# Mutating a minibinder against cytochrome C

The target is cytochrome C from a hydrothermal vent metagenome.

Target sequence: MNRVTFKGRVLRSVMGCFLGFSMVTPVMASESADEREVIWVSADEKAVLLSEMRAFLEASQRILEGSLADDMEVIEEAARSVGMKMMRATPKELHKKLPSGFTALGPKAHRGFEAIADEASAMGDREMVLQHLAKLQKTCNSCHSIYRFEVK

Starting binder sequence: QTLTEEELADLGFYLLSEVQTALDEVMDEDAENGGATEASEARKAELRAIIEAIHNIMKPRFWN

The predicted pose of the binder on its target:
Amino acid sequence: MNRVTFKGRVLRSVMGCFLGFSMVTPVMASESADEREVIWVSADEKAVLLSEMRAFLEASQRILEGSLADDMEVIEEAARSVGMKMMRATPKELHKKLPSGFTALGPKAHRGFEAIADEASAMGDREMVLQHLAKLQKTCNSCHSIYRFEVK
Amino acid sequence: QTLTEEELADLGFYLLSEVQTALDEVMDEDAENGGATEASEARKAELRAIIEAIHNIMKPRFWN
């Protein structure tokens, strides 16, 4: 089940016990316990962040496909495309809105991709690439479990 | 003076990522050992304070 948030509502219909009344009232499984830290950004800034998240997902897919094919050129290109150069391109206005934990996890994620690219370009050991990818995805999960973006 | 503005920012980002790695290692060890100890909680608090300190140095320097 995805982390579905219904913002402070848990609603359960009790009407099923009455006179054949339909149980059409939805159960609103509130994710009011979504206690992730909100990062308030503009709509344009959220679009930038989501574009980077899509780029990370695509790069991770290409690294996995490249590993299956033992194709280090694909792995390096994919990993390098979302490395530190991408992080340097983040607008200053967005950076100053990020909490300290985010500004620690972000560089760790981008450097994790650089480590994959460095392995692919040097030793080319598929097992080491996959170990770096697995470690990197723990960083991805950490950030995604701590933070959420909202438009202000 | 030996570093450009970009190199200084990269150093800050590098330091943040290294401290986060150390923090993650303590958290992983706690999980493997079935929970935190008083020592591991103190270490995590120290690492989080270092992260915050580096962030607070970088923010006015690079992002204002």
């Amino acid at each position: 089940m995805n982390r579905v948030t219904f913002k402070g509502r848990v609603l359960r219909s009790v009407m099923g016990c009455f006179l054949g009344f339909s149980m059409v009232t939805p159960v609103m499984a509130s994710e009011s316990a979504d206690e992730r830290e909100v990062i308030w950004v503009s709509a344009d800034e959220k679009a930038v962040l989501l574009s980077e998240m899509r780029a990370f997902l695509e790069a991770s897919q290409r690294i996995l496909e490249g590993s299956l094919a033992d194709d280090m050129e694909v792995i390096e290109e994919a990993a390098r495309s979302v490395g530190m150069k991408m992080m340097r391109a983040t607008p200053k206005e967005l950076h100053k809105k990020l909490p300290s934990g985010f500004t620690a996890l972000g560089p760790k994620a981008h450097r994790g991709f650089e480590a994959i690219a460095d392995e692919a370009s040097a030793m080319g050991d598929r097992e080491m690439v996959l170990q770096h990818l697995a470690k990197l995805q723990k960083t991805c999960n950490s950030c995604h479990s701590i933070y959420r973006f909202e438009v202000k | 003076q030996t570093l450009t503005e970009e190199e200084l920012a990269d150093l800050g980002f590098y330091l943040l990522s290294e401290v986060q790695t150390a923090l993650d290692e303590v958290m992983d060890e706690d999980a493997e050992n079935g929970g935190a100890t008083e020592a591991s909680e103190a270490r995590k608090a120290e690492l989080r304070a270092i992260i915050e300190a580096i962030h607070n140095i970088m923010k006015p320097r690079f992002w204002n």

All structures and binding effects here are computed estimates that experiments would have to confirm.

## F13L, D24N and E52K

Does this mutant enhance binding? No, predicted binding falls sharply from that of the parent, the best design so far (here, the start).

The parent's F13, in helix 1, rests against target M87, H95 and P107, D24 forms a salt bridge with target K108, and E52 grazes target S100. The mutant cannot be placed reliably on the target. Losing the ring or either negative charge could be responsible.

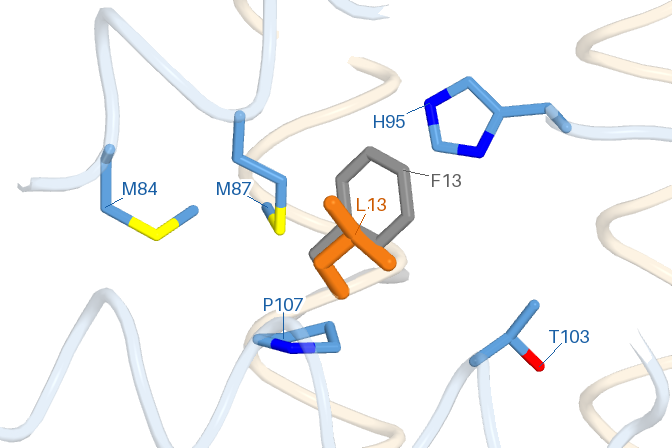
F13L on the parent's pose near target M87, H95 and P107, with the old side chain gray, the new one orange and target residues blue. The close-ups each come from a single predicted structure, whose polar contacts are dashed; only those that persist from model to model count as bonds in the text.

## E7Q

Does E7Q improve binding, or is it a liability? It improves predicted binding, and this mutant becomes the parent.

Neither residue at this helix 1 position keeps hold of the target, but the binder's E6 now lies against target R88 and forms a salt bridge. Removing the adjacent charge may help indirectly.

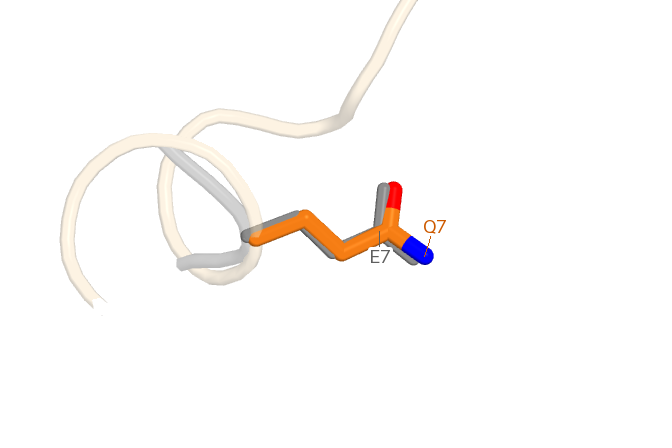
E7Q, with no target residue close enough to draw.

## T2E and F13W

Do T2E and F13W leave binding unchanged? No, predicted binding drops steeply, so the parent stays.

Binder position 2, in a loop, has no lasting target contact either way. W13 meets target M87, H95 and P107 as F13 does, and the binder's D10 adds packing against target R88. These contacts do not explain the drop.

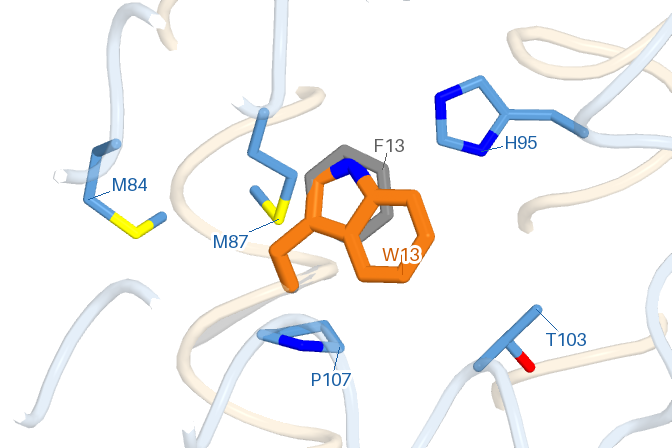
F13W beside target M84, M87, H95 and P107.

## D10E, T21Q and I51Q

Do these mutations help or harm binding? They harm predicted binding badly.

In the parent, D10 pairs with target R88, T21 brushes target K108, and I51 in helix 2 sits against target S100 and A104. No dependable binding mode emerges for the mutant. A longer acid might misalign the salt bridge, or polar glutamine might suit the alanine surface poorly, but neither is tested alone.

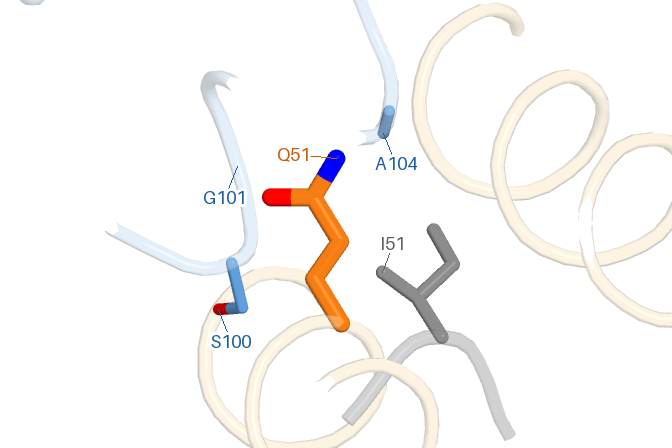
I51Q beside target S100, G101 and A104.

## W63F

Is there any binding penalty from W63F? Yes, a penalty is predicted.

W63, in the binder's closing loop, lies against target H95, K96 and T103. Phenylalanine keeps H95 and K96 but loses T103. The smaller ring probably covers this patch less fully.

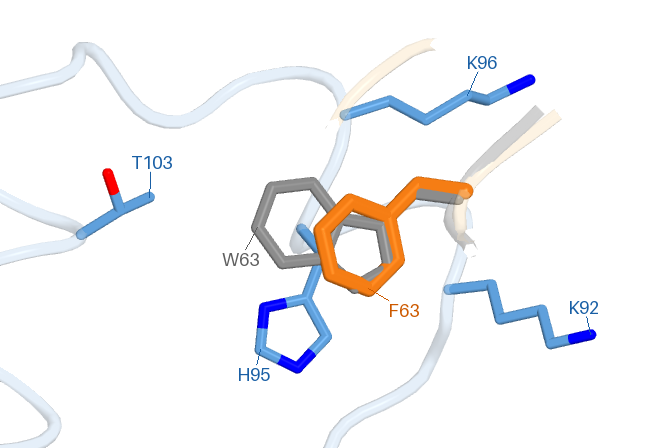
W63F beside target K92, H95, K96 and T103.

## Y14R, D28S and N64S

Is this mutant likely to be stickier toward the target? No, it is predicted to be far less sticky.

The binder shifts to a different pose. Its Y14 lies against target R111, whereas R14 meets target L68. The serines lose the light contacts of D28 with target K138 and N64 with target K96. Repulsion between the new arginine and target R111 is plausible, though the serines may contribute.

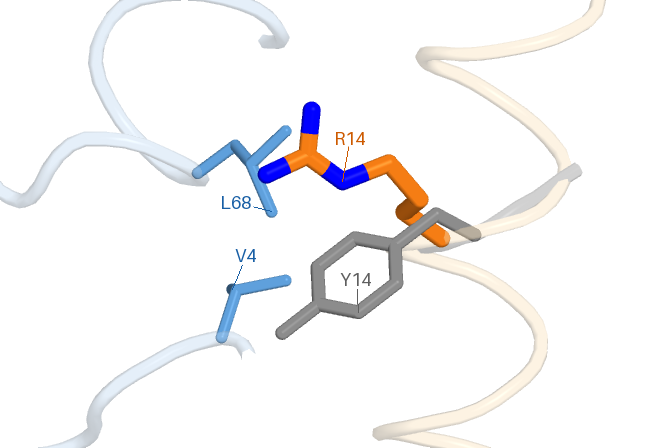
Y14R near target V4 and L68, with the parent laid onto the mutant's pose.

## D24E, I51F and N64E

Does this combination enhance binding? No, it greatly reduces predicted binding.

The parent's D24 pairs with target K108, I51 fits against target S100 and A104, and N64 skims target K96. The mutant's placement is uncertain. Phenylalanine may crowd the target helix, or glutamate's extra length may disturb the K108 pairing.

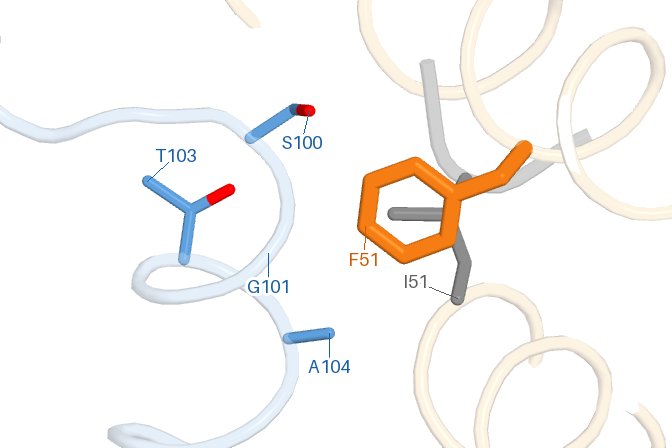
I51F beside target S100, T103 and A104.

## E6V

Does E6V improve binding, or is it a liability? It is predicted to be a serious liability.

The parent's E6 both leans on target R88 and pairs with its charge, while the mutant finds no convincing pose. Valine is short, uncharged and less suited to helices, so it may cost both the salt bridge and some stability in helix 1.

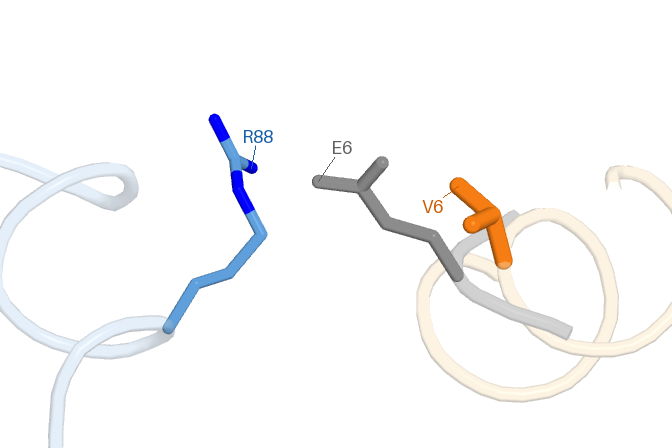
E6V near target R88, with the mutant laid onto the parent's pose.

## H55T

Does H55T leave binding unchanged? No, computed binding goes down a long way.

H55, in the binder's helix 2, nestles against target S100 and T103 and hydrogen-bonds to T103. The mutant has no trustworthy placement. Threonine can also hydrogen-bond, but it probably lacks the reach and flat surface of histidine.

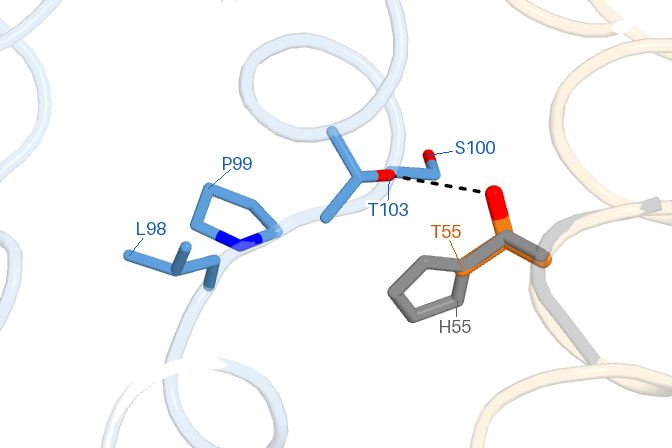
H55T beside target P99, S100 and T103.

## L16T and T21W

Does this pair help or harm binding? It is predicted to do heavy harm.

In the parent's helix 1, L16 covers target T103 and A104, while T21 only grazes target K108. The mutant does not settle into a credible complex. Threonine offers less nonpolar surface and tryptophan adds considerable bulk, and either could upset the fit.

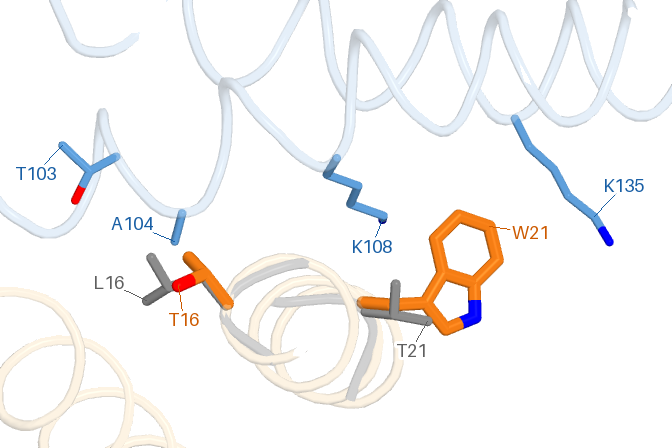
L16T and T21W on the parent's pose, near target T103, A104 and K108.

## F13W, M27L and I57E

Do these mutations carry a binding penalty? No, they bring a predicted bonus, and all pass into the new parent.

W13 keeps the contacts with target M87, H95 and P107 and also reaches target M84. Binder positions 27 and 57 make no persistent target contact before or after, and the binder's S17 loses its hydrogen bond to target R111. The larger ring may help by covering more methionine surface, but this mutant does not isolate it. Its earlier poor showing came with T2E and without the M84 contact.

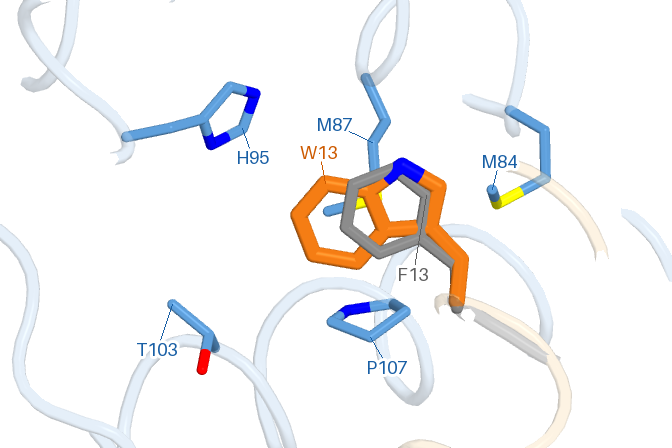
F13W beside target M84, M87, H95 and P107.

## L16Y

Is L16Y likely to make the binder stickier? No, the prediction is much less sticky.

The parent's L16 sits against target A104, and the mutant cannot be positioned with any certainty. Alanine's small side chain lets the helices approach closely, probably leaving too little room for tyrosine.

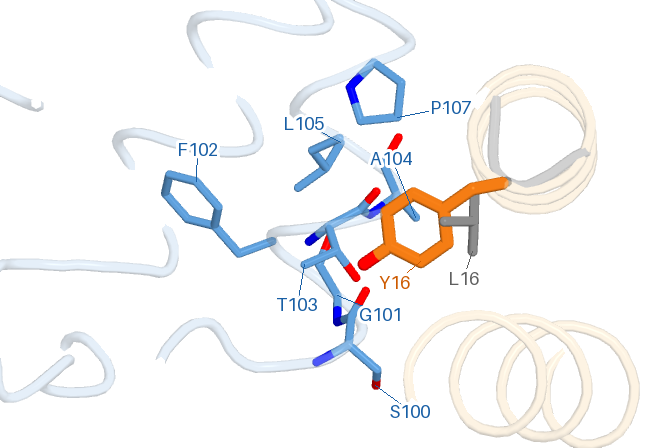
L16Y on the parent's pose, near target T103, A104 and P107.

## L16G, T21S and K59I

Does this mutant enhance binding? No, it reduces modelled binding.

G16 retains only a trace of leucine's contact with target A104, and S21 skims target K108 as T21 does. In helix 2, K59 lies along target K96 and hydrogen-bonds to its backbone, while I59 does neither. The binder's W13 also loses target M84. These losses apparently outweigh new bonds to target R111, a hydrogen bond from binder S17 and a salt bridge from binder E18.

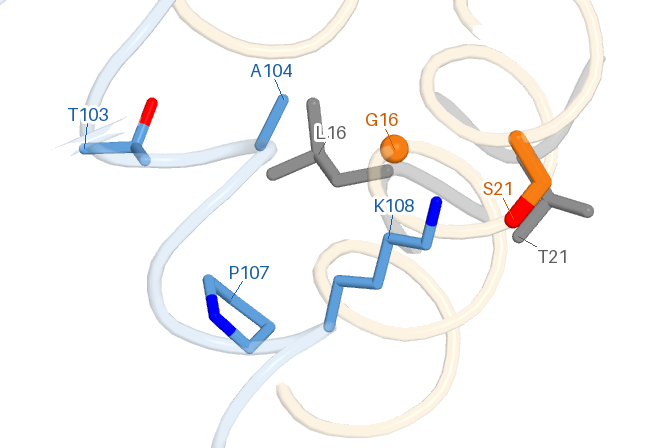
L16G and T21S beside target T103, A104, P107 and K108.

## A9I and P60A

Do A9I and P60A improve binding, or are they a liability? They improve predicted binding, and both are carried forward.

Neither position engages the target steadily, before or after. Elsewhere, the binder's W13 gains target R88, H55 gains target P99, and the N64 backbone hydrogen-bonds to target K96, although W63 lets go of target T103. Replacing proline may relax the end of helix 2, but its effect cannot be separated from that of A9I.

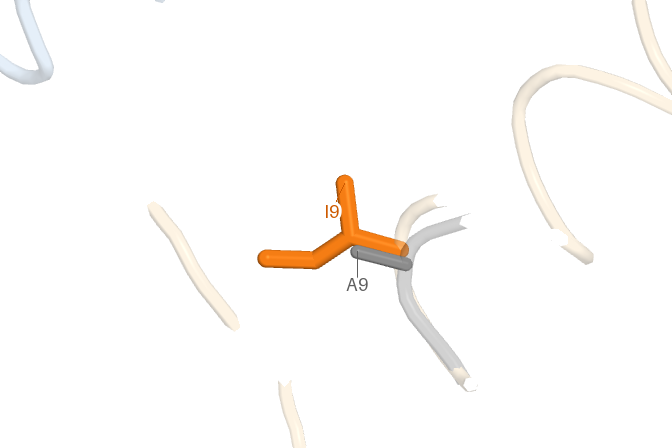
A9I, with no target residue near enough to show.

## W13I, Q20M and I51K

Does this set leave binding unchanged? No, predicted binding declines severely.

The parent's W13 spans target M84, M87, R88, H95 and P107, Q20 lies across target A104, L105 and K108, and I51 meets target S100 and A104. The mutant yields no reliable pose. It gives up a broad ring and a polar amide and puts a charge on a packing surface, any of which could matter.

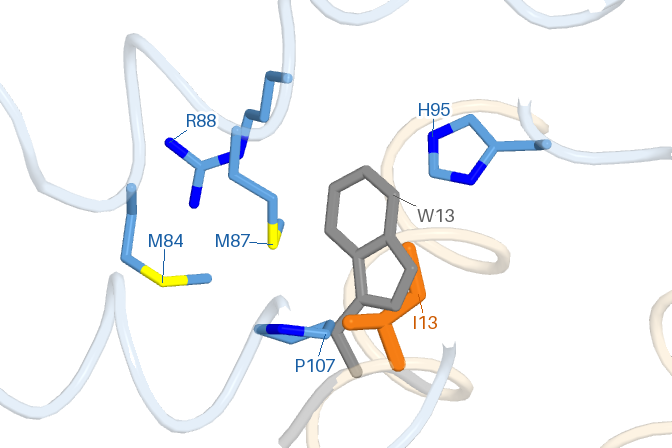
W13I beside target M84, M87, R88, H95 and P107.

## D28N and F62Y

Do D28N and F62Y help or harm binding? They harm it, by prediction.

N28 loses the faint contact of D28 with target K138, while Y62 brushes target K92 just as F62 does. The binder gains a hydrogen bond from S17 to target R111 and packing of E52 against target S100. Weaker attraction to the target's lysines is possible, but the contacts give no clear explanation.

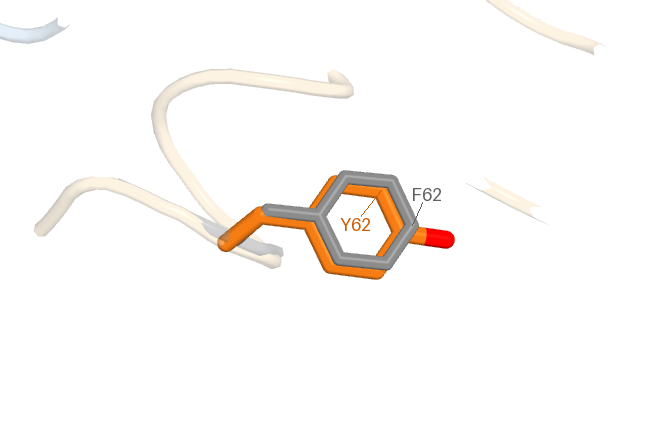
F62Y, with no target residue within drawing distance.

## W63L

Is there a binding penalty from W63L? Yes, the computed penalty is large.

The parent's W63 now rests on target K92 and H95, and the leucine mutant has no well-defined pose. Together with W63F, this suggests that the site favors a broad aromatic face.

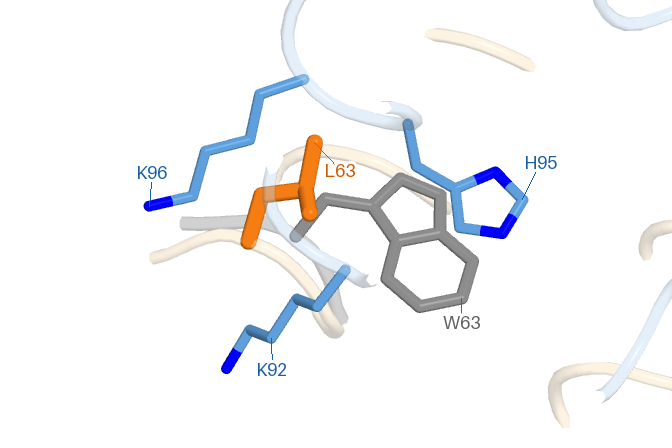
W63L on the parent's pose, near target K92, H95 and K96.

## W13F

Is W13F likely to make the binder stickier? No, it is expected to be less sticky.

F13 keeps target M84, M87, H95 and P107 but loses target R88, while the binder's S17 regains its hydrogen bond to target R111. This lone reversal supports tryptophan in this parent, perhaps because its larger ring extends to the arginine.

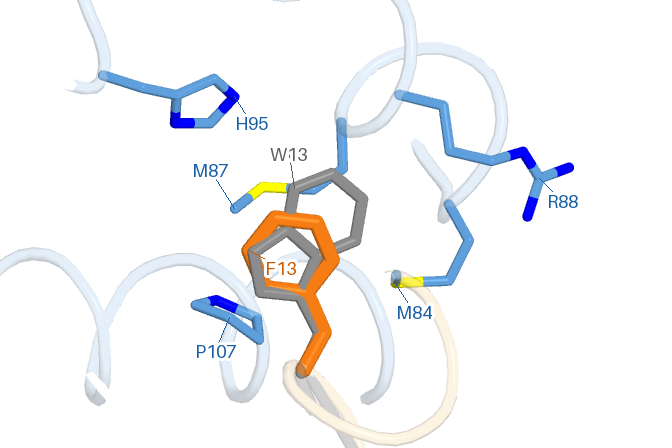
W13F beside target M84, M87, R88, H95 and P107.

## What the predictions favor

The best design carries E7Q, A9I, F13W, M27L, I57E and P60A. Its interface is modelled with confidence, and its predicted binding is far better than the start's.

Final binder sequence: QTLTEEQLIDLGWYLLSEVQTALDEVLDEDAENGGATEASEARKAELRAIIEAIHNEMKARFWN

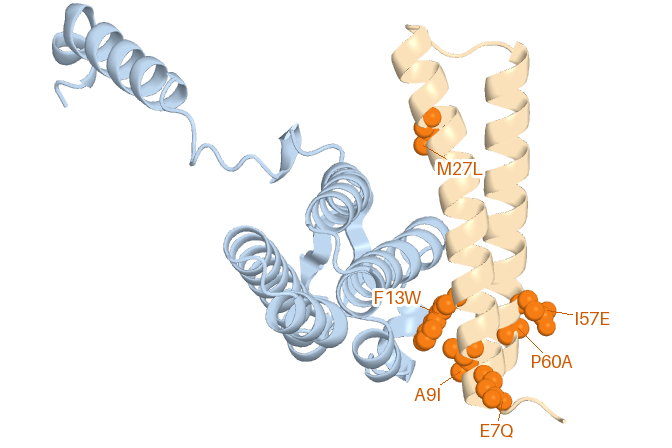
The final complex, with the target pale blue, the binder pale orange and side chains that differ from the start as orange spheres.

The predictions favor large aromatic side chains on either side of target H95. Binder W13 covers the patch running from target M84 to P107, and binder W63 rests near target K92. Around target S100, T103 and A104, the best design uses medium nonpolar residues, L16 and I51, and the hydrogen-bonding ring of H55. Only L16 and H55 of this group are tested alone.

The target's positive residues are met by acids, with binder D10 at target R88 and binder D24 at target K108. E6 is also worth keeping, although its salt bridge is absent from the final model. Binder Y14 lies on target R111, Q20 reaches target L105, and K59 bonds to the backbone of target K96. The evidence for D10, Y14, Q20, D24 and K59 comes only from combined mutations.

The predictions argue against shrinking binder positions 13, 55 or 63, enlarging position 16 to tyrosine, or replacing E6 with valine. They also give little reason to chase the hydrogen bond from binder S17 to target R111, which returns in several poorer mutants. Positions away from the contact surface deserve attention, since every predicted improvement includes a mutation at one.